Tuning a Nanobody Against a Gliding Motility-Associated Domain

Our target was a gliding motility-associated C-terminal domain-containing protein from Sphingobacteriales, possibly just one domain of it.

Here is its sequence: MTGGIANAFTPNGDGINDYWKIKGIENYTNGTVSVFTRDGRQVYQSKGYAVPFDGTFNGKQLPAGVYYYVIDLKSCNLISGNVTILR

The site spanned several strands, which presented Phe36, Tyr68, Val70 and Asp72, and nearby loops carrying Arg38, Gly40, Gln42, Phe57, Lys74 and Leu78.

Our binder was a 126-residue nanobody, which began as: QVQLVESGGGLVQAGGSLRLSCAASGNDGKVIAEGWYRQTPGSQRELVATITSDINNPAGNTNYVDSVKGRFTISGDNAKNTVYLQMSSLKPEDTAVYYCNLLIPDLRRDNLARYWGQGTQVTVSS

The two are predicted to dock like this:
Amino acid sequence: MTGGIANAFTPNGDGINDYWKIKGIENYTNGTVSVFTRDGRQVYQSKGYAVPFDGTFNGKQLPAGVYYYVIDLKSCNLISGNVTILR
Amino acid sequence: QVQLVESGGGLVQAGGSLRLSCAASGNDGKVIAEGWYRQTPGSQRELVATITSDINNPAGNTNYVDSVKGRFTISGDNAKNTVYLQMSSLKPEDTAVYYCNLLIPDLRRDNLARYWGQGTQVTVSS
């Protein structure tokens, strides 16, 4: 699972890497995925990753840069790391 | 430097209750996720409960291992920079060293840093 978490994506609307990719998350429908700014404000959360993170918050594009994630698969330690939005 | 101080452990009779506390100090950033884990000699540390920040729920998004559901409650108090584990209906199999774990932004390393406490012993007698 952790080897399938992309560390960057390019949400610019060209159809290529417009969404943050998390390989294998589809097997954990009760799992949660959360993304935070560097100062700890949550900018994304979903259950089961049904609507993938596209680098937007409240209808606006998030600035390019590093964001932090926490993935809770509900059965093991929380998975954490960072993901970069490239524009 | 970030320091975690656990307290509230001790000896209790089966069916009893304890409240564990984990006070954080020295952190510059907001606590993003909190957890309690436990370990017996000769075993790996196992998850007990977690709480992650949730934009839609001020109490956060909580999760519990099946063996403690309905008996244990994890909660946080941001004003005191403290996480709690309220344990009720304790059983001898709950006997373990309990560790708190926090995820906190580390802007200098540009990552979420994971911190562990030293542990507090909980002993449940039959």

Residues are numbered sequentially along each chain, not by an antibody scheme. At the outset, the binder's CDR1 lay against the target's Phe36, CDR2 reached Gln42 and Val70, and CDR3 stretched from Arg38 across Tyr68 to Leu78. Every structure and binding effect you will meet here came from computation, not measurement.

1. We began with K30R/N111S/R114Y, whose predicted effect on binding, judged against the starting design, was neutral. In CDR1, Arg30 came closer to the target than lysine had, but that put it beside a like charge, the target's Arg41. In CDR3, Ser111 made a backbone hydrogen bond to Tyr68, while position 114 traded a hydrogen bond to the target's Leu78 backbone for one to Ser80. Gains and losses may have cancelled, and we kept the starting design.

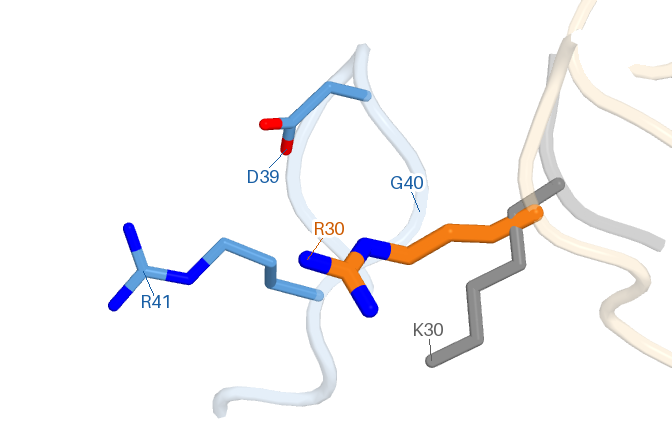
K30R beside Asp39, Gly40 and Arg41, with the old side chain gray, the new one orange and target residues blue, as in all the close-ups. In every panel, a dashed line is a polar contact in that particular model; only those that persist from model to model count as bonds in the text.

2. The N111D form of the binder was predicted to grip the target about as tightly. Asn111 had only grazed the target, and aspartate there made a hydrogen bond to Tyr68 through its backbone. Serine had done the same, so that bond needed no particular charge. We left the mutation behind.

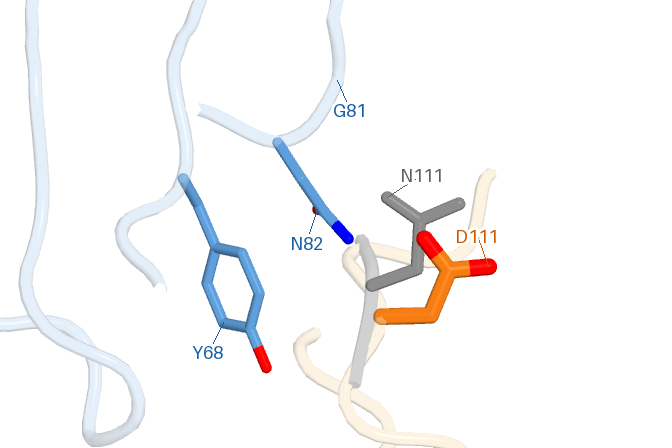
N111D with the target's Tyr68, Gly81 and Asn82.

3. When D54N was modeled, the complex was essentially unaffected. This CDR2 aspartate had hovered near the target's Gln42 and Gln45, and asparagine formed a hydrogen bond to Gln45. Why no gain? Perhaps because a bond at the rim mostly replaces one to water. Asp54 stayed.

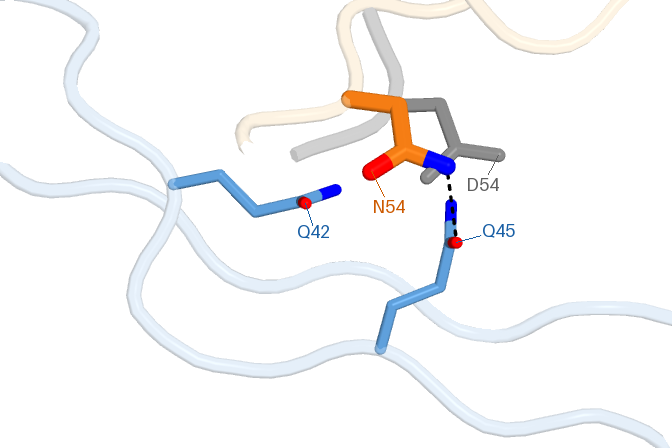
D54N with the target's Gln42 and Gln45.

4. Modeling suggested that, upon T52V, the binder gained affinity for the target. Thr52, in CDR2, had rested on the target's Val70; valine kept that contact and added Leu78, while the framework's Leu47 met Ser75. Valine has nearly threonine's shape, with a methyl in place of the hydroxyl, which probably suited these greasy neighbors. This became the best design so far.

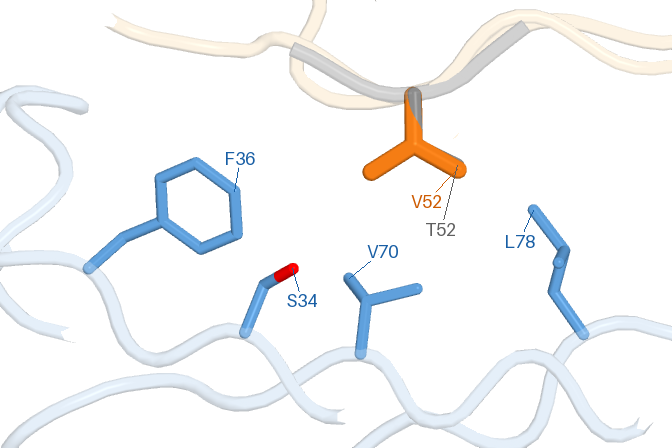
T52V among the target's Ser34, Phe36, Val70 and Leu78.

5. The computed effect of I32L, judged against the best design so far, was an improvement. Both side chains at this CDR1 position lay against the target's Phe36 and Gly40. What changed was elsewhere: the binder's Tyr37 gained a hydrogen bond to the Leu78 backbone, and its Thr50 one to Asp72. Moving the side chain's branch outward may have let the binder settle better. We carried Leu32 forward alongside Val52.

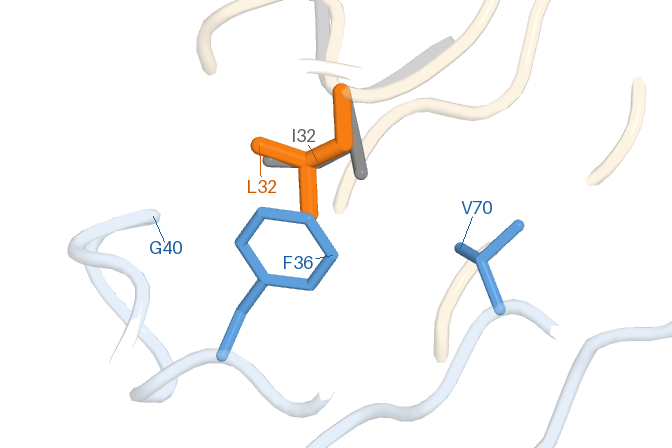
I32L with the target's Phe36, Gly40 and Val70.

6. The L32I/V52I/L112P variant was predicted to hold the target less tightly. Ile32 lost touch with Gly40, the larger Ile52 extended to the charged Asp72, and Pro112 in CDR3 exchanged Ser80 for Gly81 while staying on Tyr68. The hydrogen bonds from the binder's Tyr37 and Thr50 disappeared. Undoing I32L plausibly hurt, but these mutations came together and we could not divide the blame. None was kept.

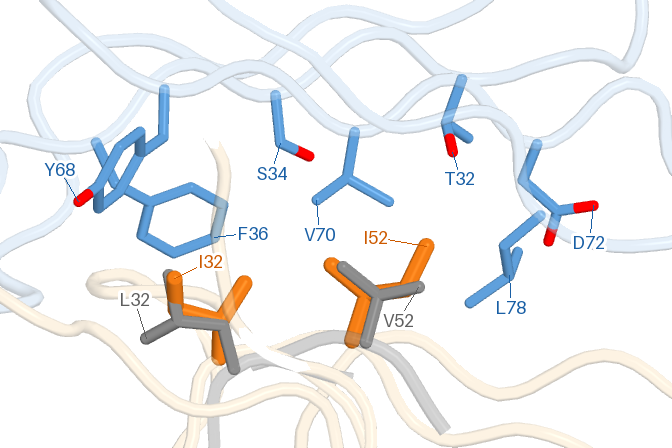
V52I and L32I with the target's Phe36, Tyr68, Val70, Asp72 and Leu78.

7. With S53K, the modeled complex was about as stable as before. Like serine, lysine at this CDR2 position touched the target's Phe36 and bonded to Gln42 through its backbone. It also reached the Gly40 backbone with a hydrogen bond, though restraining so flexible a side chain may have offset the benefit. The best design so far stood.

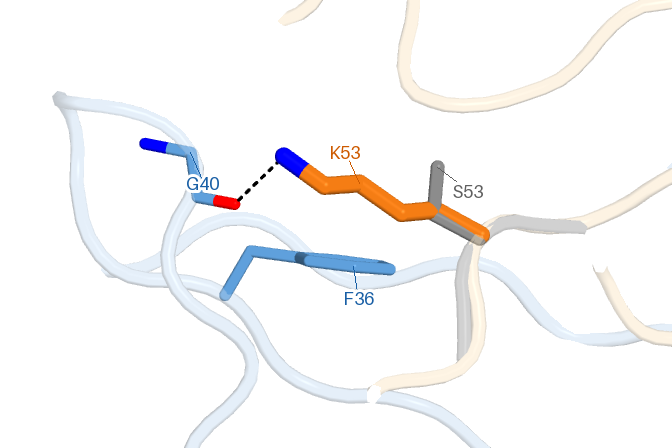
S53K with the target's Phe36 and Gly40.

8. Upon I55F, the binder retained its predicted affinity. Phenylalanine preserved this CDR2 residue's backbone hydrogen bond and contact with the target's Gln42, and reached Phe57, a natural partner for an aromatic ring. Meanwhile the binder's Tyr37 and Thr50 lost their hydrogen bonds, and its Leu103 left Ser80. It looked like an even trade, and we did not adopt it.

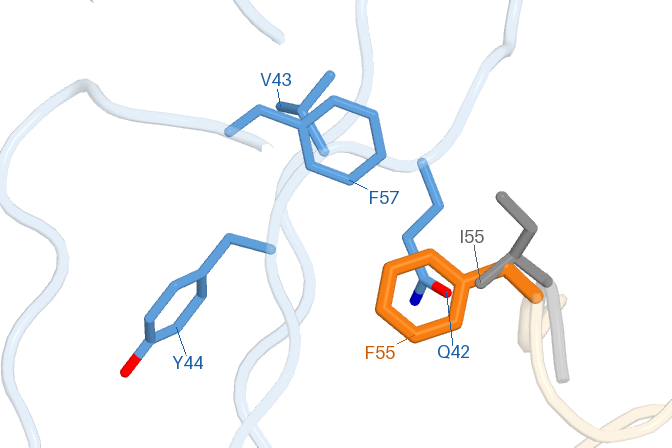
I55F with the target's Gln42, Val43, Tyr44 and Phe57.

9. The predicted effect of I55V/D110N/L112N was a large reduction in binding. No reliable arrangement of the complex emerged, so we could only consider what had been removed. Asp110, in CDR3, had formed a salt bridge with the target's Arg38 and hydrogen bonds with Tyr68 and Asn82, and Leu112 had covered Tyr68 and Ser80. Losing that charge and that nonpolar cover, while shortening residue 55, may have been too much at once. We discarded the variant.

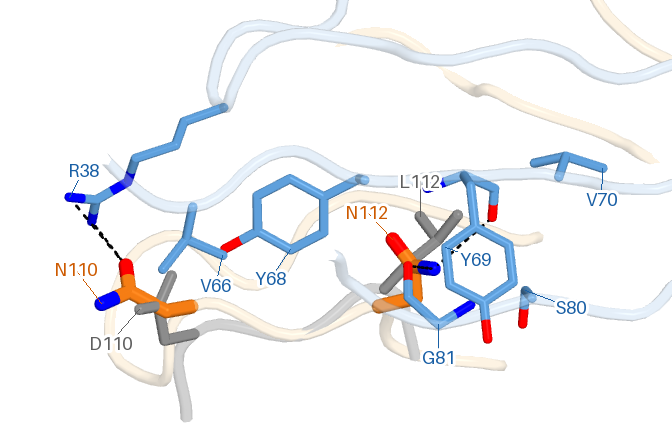
L112N and D110N with the target's Arg38, Val66, Tyr68, Ser80 and Gly81.

10. The L112P form was expected to grip the target just about as tightly. Proline kept a nonpolar surface against Tyr68 and touched Gly81 instead of Ser80. Contacts shifted more widely, too: the binder's Leu32, Asp54 and Pro105 gained partners, while the framework's Tyr37 and Leu47 let go of the target's loop from Ser75 to Leu78. With no net gain, Leu112 stayed.

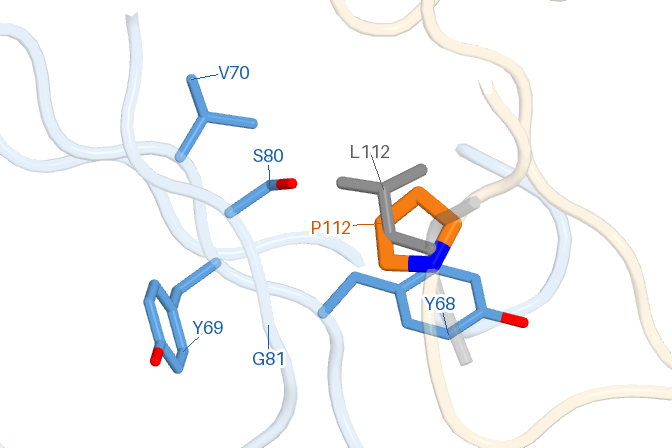
L112P with the target's Tyr68, Val70, Ser80 and Gly81.

11. When L103I was modeled, the complex was destabilized. Leu103, in CDR3, had spanned the target's Val70, Leu78 and Ser80, and isoleucine no longer reached Val70. Notice that the two are isomers: branching nearer the backbone apparently left this hydrophobic patch less well covered. We kept leucine.

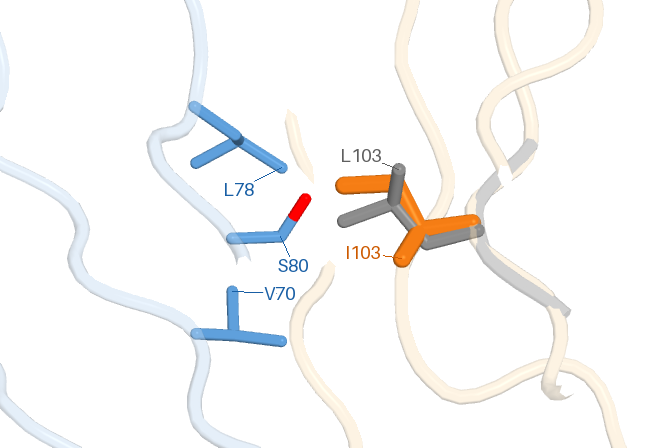
L103I with the target's Val70, Leu78 and Ser80.

12. Modeling suggested that, upon V52I/D54N/L112P, the binder lost affinity. Ile52 again extended to the target's Asp72, Asn54 bonded to Gln45, and Pro112 sat on Tyr68 and Gly81. Since D54N and L112P had each been neutral alone, suspicion fell on isoleucine crowding a charged neighbor, although V52I was never tested by itself. The variant was set aside.

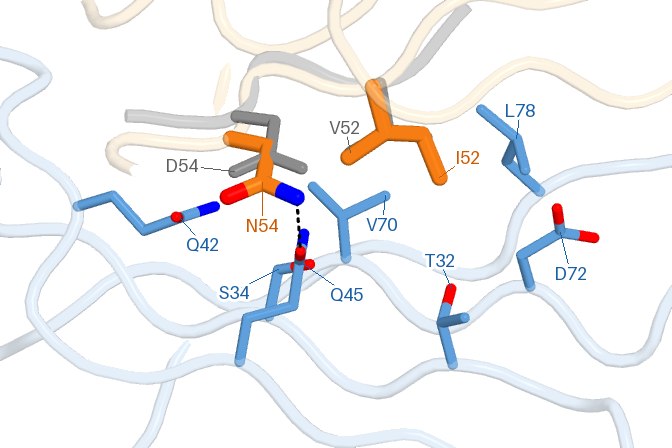
V52I and D54N with the target's Gln42, Gln45, Val70, Asp72 and Leu78.

13. The computed effect of L107R on binding was a steep reduction. Leu107, in CDR3, had leaned on the target's Arg38. In the new model the binder shifted, and Arg107 instead formed a salt bridge with Asp72 and touched Leu78. Repulsion from Arg38 was a likely cause, and the new salt bridge evidently did not compensate. Leu107 remained.

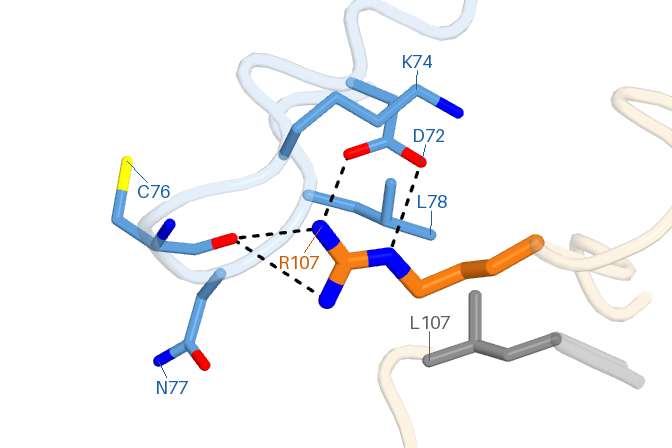
L107R with the target's Asp72, Lys74 and Leu78, the earlier binder superimposed on the variant's pose.

14. The T50L binder was predicted to grip the target less tightly. Thr50, in CDR2, had touched the target's Leu78 and hydrogen-bonded to Asp72. Leucine touched both but offered the carboxylate no polar partner, and the binder's Tyr37 and Leu47 lost their hold nearby. Greasy bulk against a charge probably carried a cost, so threonine stayed.

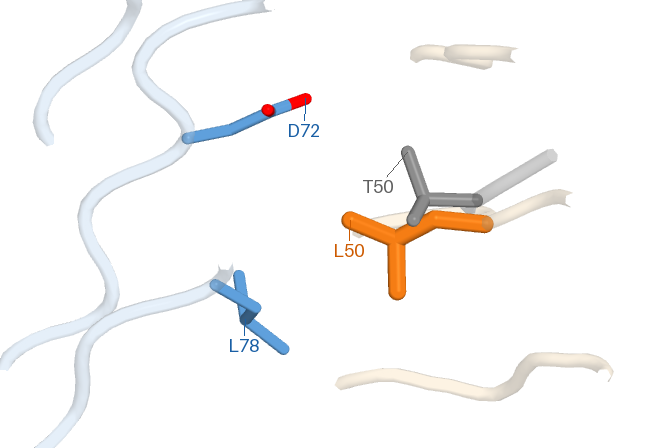
T50L with the target's Asp72 and Leu78.

15. Modeling L107Y left the stability of the complex about the same. Tyrosine lay against the target's Arg38, as leucine had, and added a hydrogen bond to its backbone. Size thus seemed acceptable here, which supported charge as the trouble with arginine. Still, nothing was gained, and we kept Leu107.

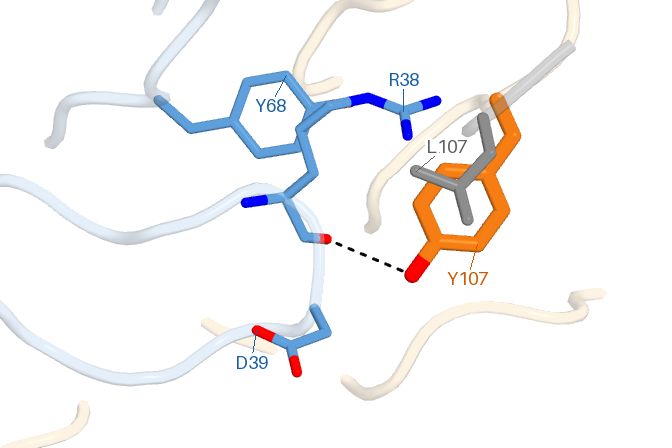
L107Y with the target's Arg38, Asp39 and Tyr68.

16. Upon L103I/D110S/L112Y, the binder lost much of its predicted affinity, and the model could not place it on the target with any certainty. L103I had already been unfavorable alone. Serine also removed the charge that had paired with the target's Arg38, and tyrosine may have been too bulky beside Tyr68. We could not separate these effects, and kept none of the mutations.

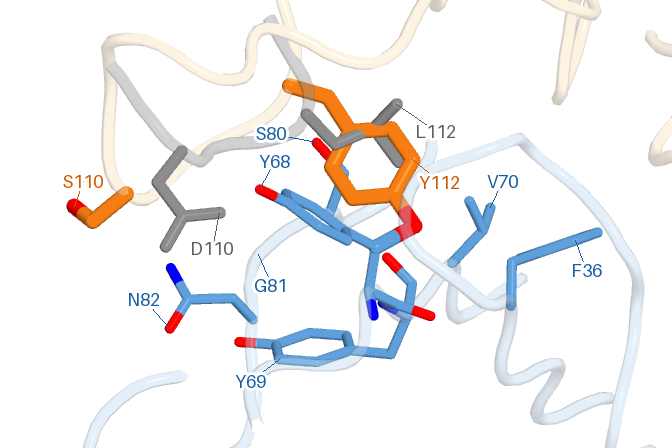
L112Y and D110S with the target's Tyr68, Val70, Ser80, Gly81 and Asn82.

17. The predicted effect of S53K/I55F/L112P, judged against the best design so far, was an improvement. Lys53 bonded to the target's Gly40 backbone, and Pro112 rested on Tyr68 and Gly81. Phe55 now spread along Gln42, Val43, Tyr44 and Gln45 as well as Phe57, and the framework's Asn61 bonded to Lys74, although Tyr37 and Leu47 lost contacts. Remember that each mutation had been neutral alone. Together they may have seated the binder so that the ring fitted more fully, and we carried all three forward.

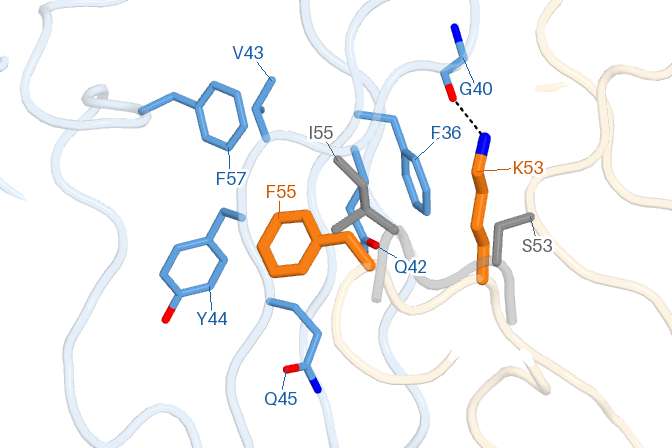
I55F and S53K with the target's Phe36, Gly40, Gln42, Tyr44, Gln45 and Phe57.

18. The A33G/N56G/P112V variant was expected to hold the target less tightly. The binder's Ala33 and Asn56 had made only glancing contact, and the glycines added none. Val112 stayed on Tyr68 but moved from Gly81 to Ser80. The binder's Tyr37 and Thr50 gained hydrogen bonds, yet Leu32 left Tyr68, and Phe55 left Tyr44 and Gln45. Adding glycines and removing a proline may have loosened the loops, and we dropped the variant.

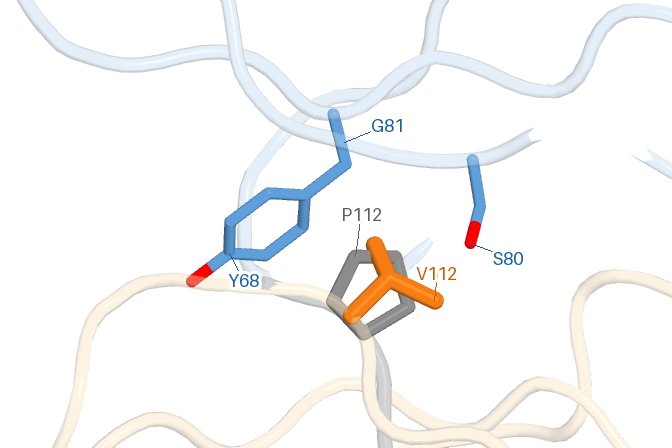
P112V with the target's Tyr68, Ser80 and Gly81.

19. When T50D/P105E/D110T was modeled, the complex was strongly destabilized and the binder sat differently. Asp50 left the target's Leu78 for a salt bridge with Lys74. Pro105, in CDR3, had nestled against Asp39, Gly40 and Tyr68, whereas glutamate merely brushed Val70. Thr110 touched Tyr68 without aspartate's backbone bond to Asn82. New negative charges near the target's Asp39 and Asp72 may have forced the move, though no single mutation could be blamed. None was kept.

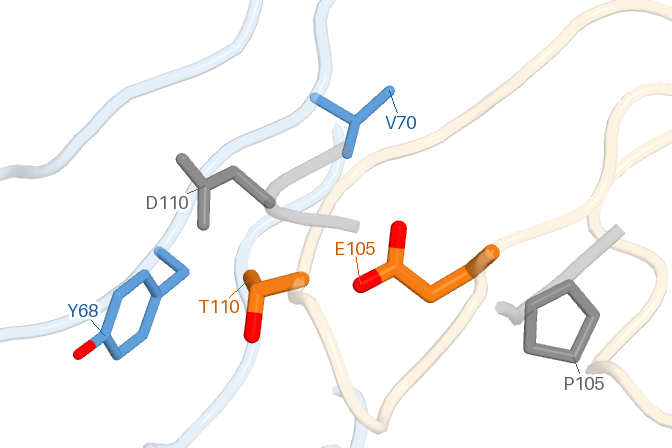
P105E and D110T with the target's Tyr68 and Val70, the earlier binder superimposed on the variant's pose.

The overall best was therefore variant 17, carrying I32L/T52V/S53K/I55F/L112P. It was predicted to bind far better than the starting design, with moderate confidence in the modeled interface.

Here is its sequence: QVQLVESGGGLVQAGGSLRLSCAASGNDGKVLAEGWYRQTPGSQRELVATIVKDFNNPAGNTNYVDSVKGRFTISGDNAKNTVYLQMSSLKPEDTAVYYCNLLIPDLRRDNPARYWGQGTQVTVSS

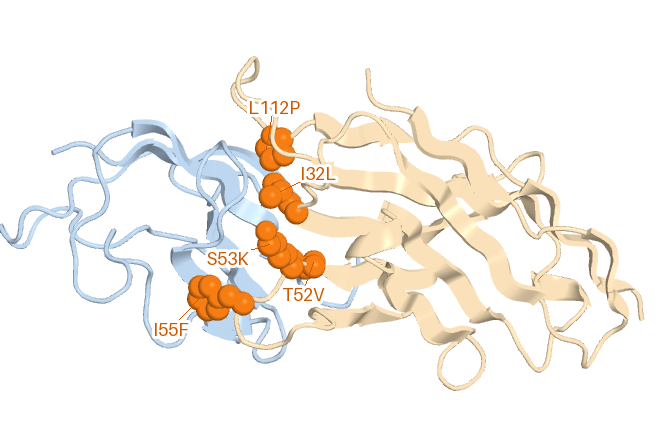
The whole final complex, with the target pale blue, the binder pale orange and side chains that differ from the start as orange spheres.

So what did this target want? The predictions favored closely fitted nonpolar side chains: leucine at binder position 32 against the target's Phe36, valine at 52 against Val70 and Leu78, and leucine at 103 near Ser80. They favored Phe55 along the stretch from Gln42 to Gln45, in combination with Lys53 and Pro112. Around the target's Arg38 and Tyr68, the best design retained Pro105, an uncharged residue at 107, and Asp110. Every variant replacing that aspartate fared far worse in the models, but always with other mutations, and the best design no longer showed its salt bridge.

The predictions disfavored a positive charge at 107, isoleucine at 32 or 103, and extra nonpolar bulk near the target's Asp72, where small, polar Thr50 did better than leucine. An added hydrogen bond or salt bridge did not by itself raise predicted affinity. What the models rewarded was a snug fit, sometimes reached only through mutations made together.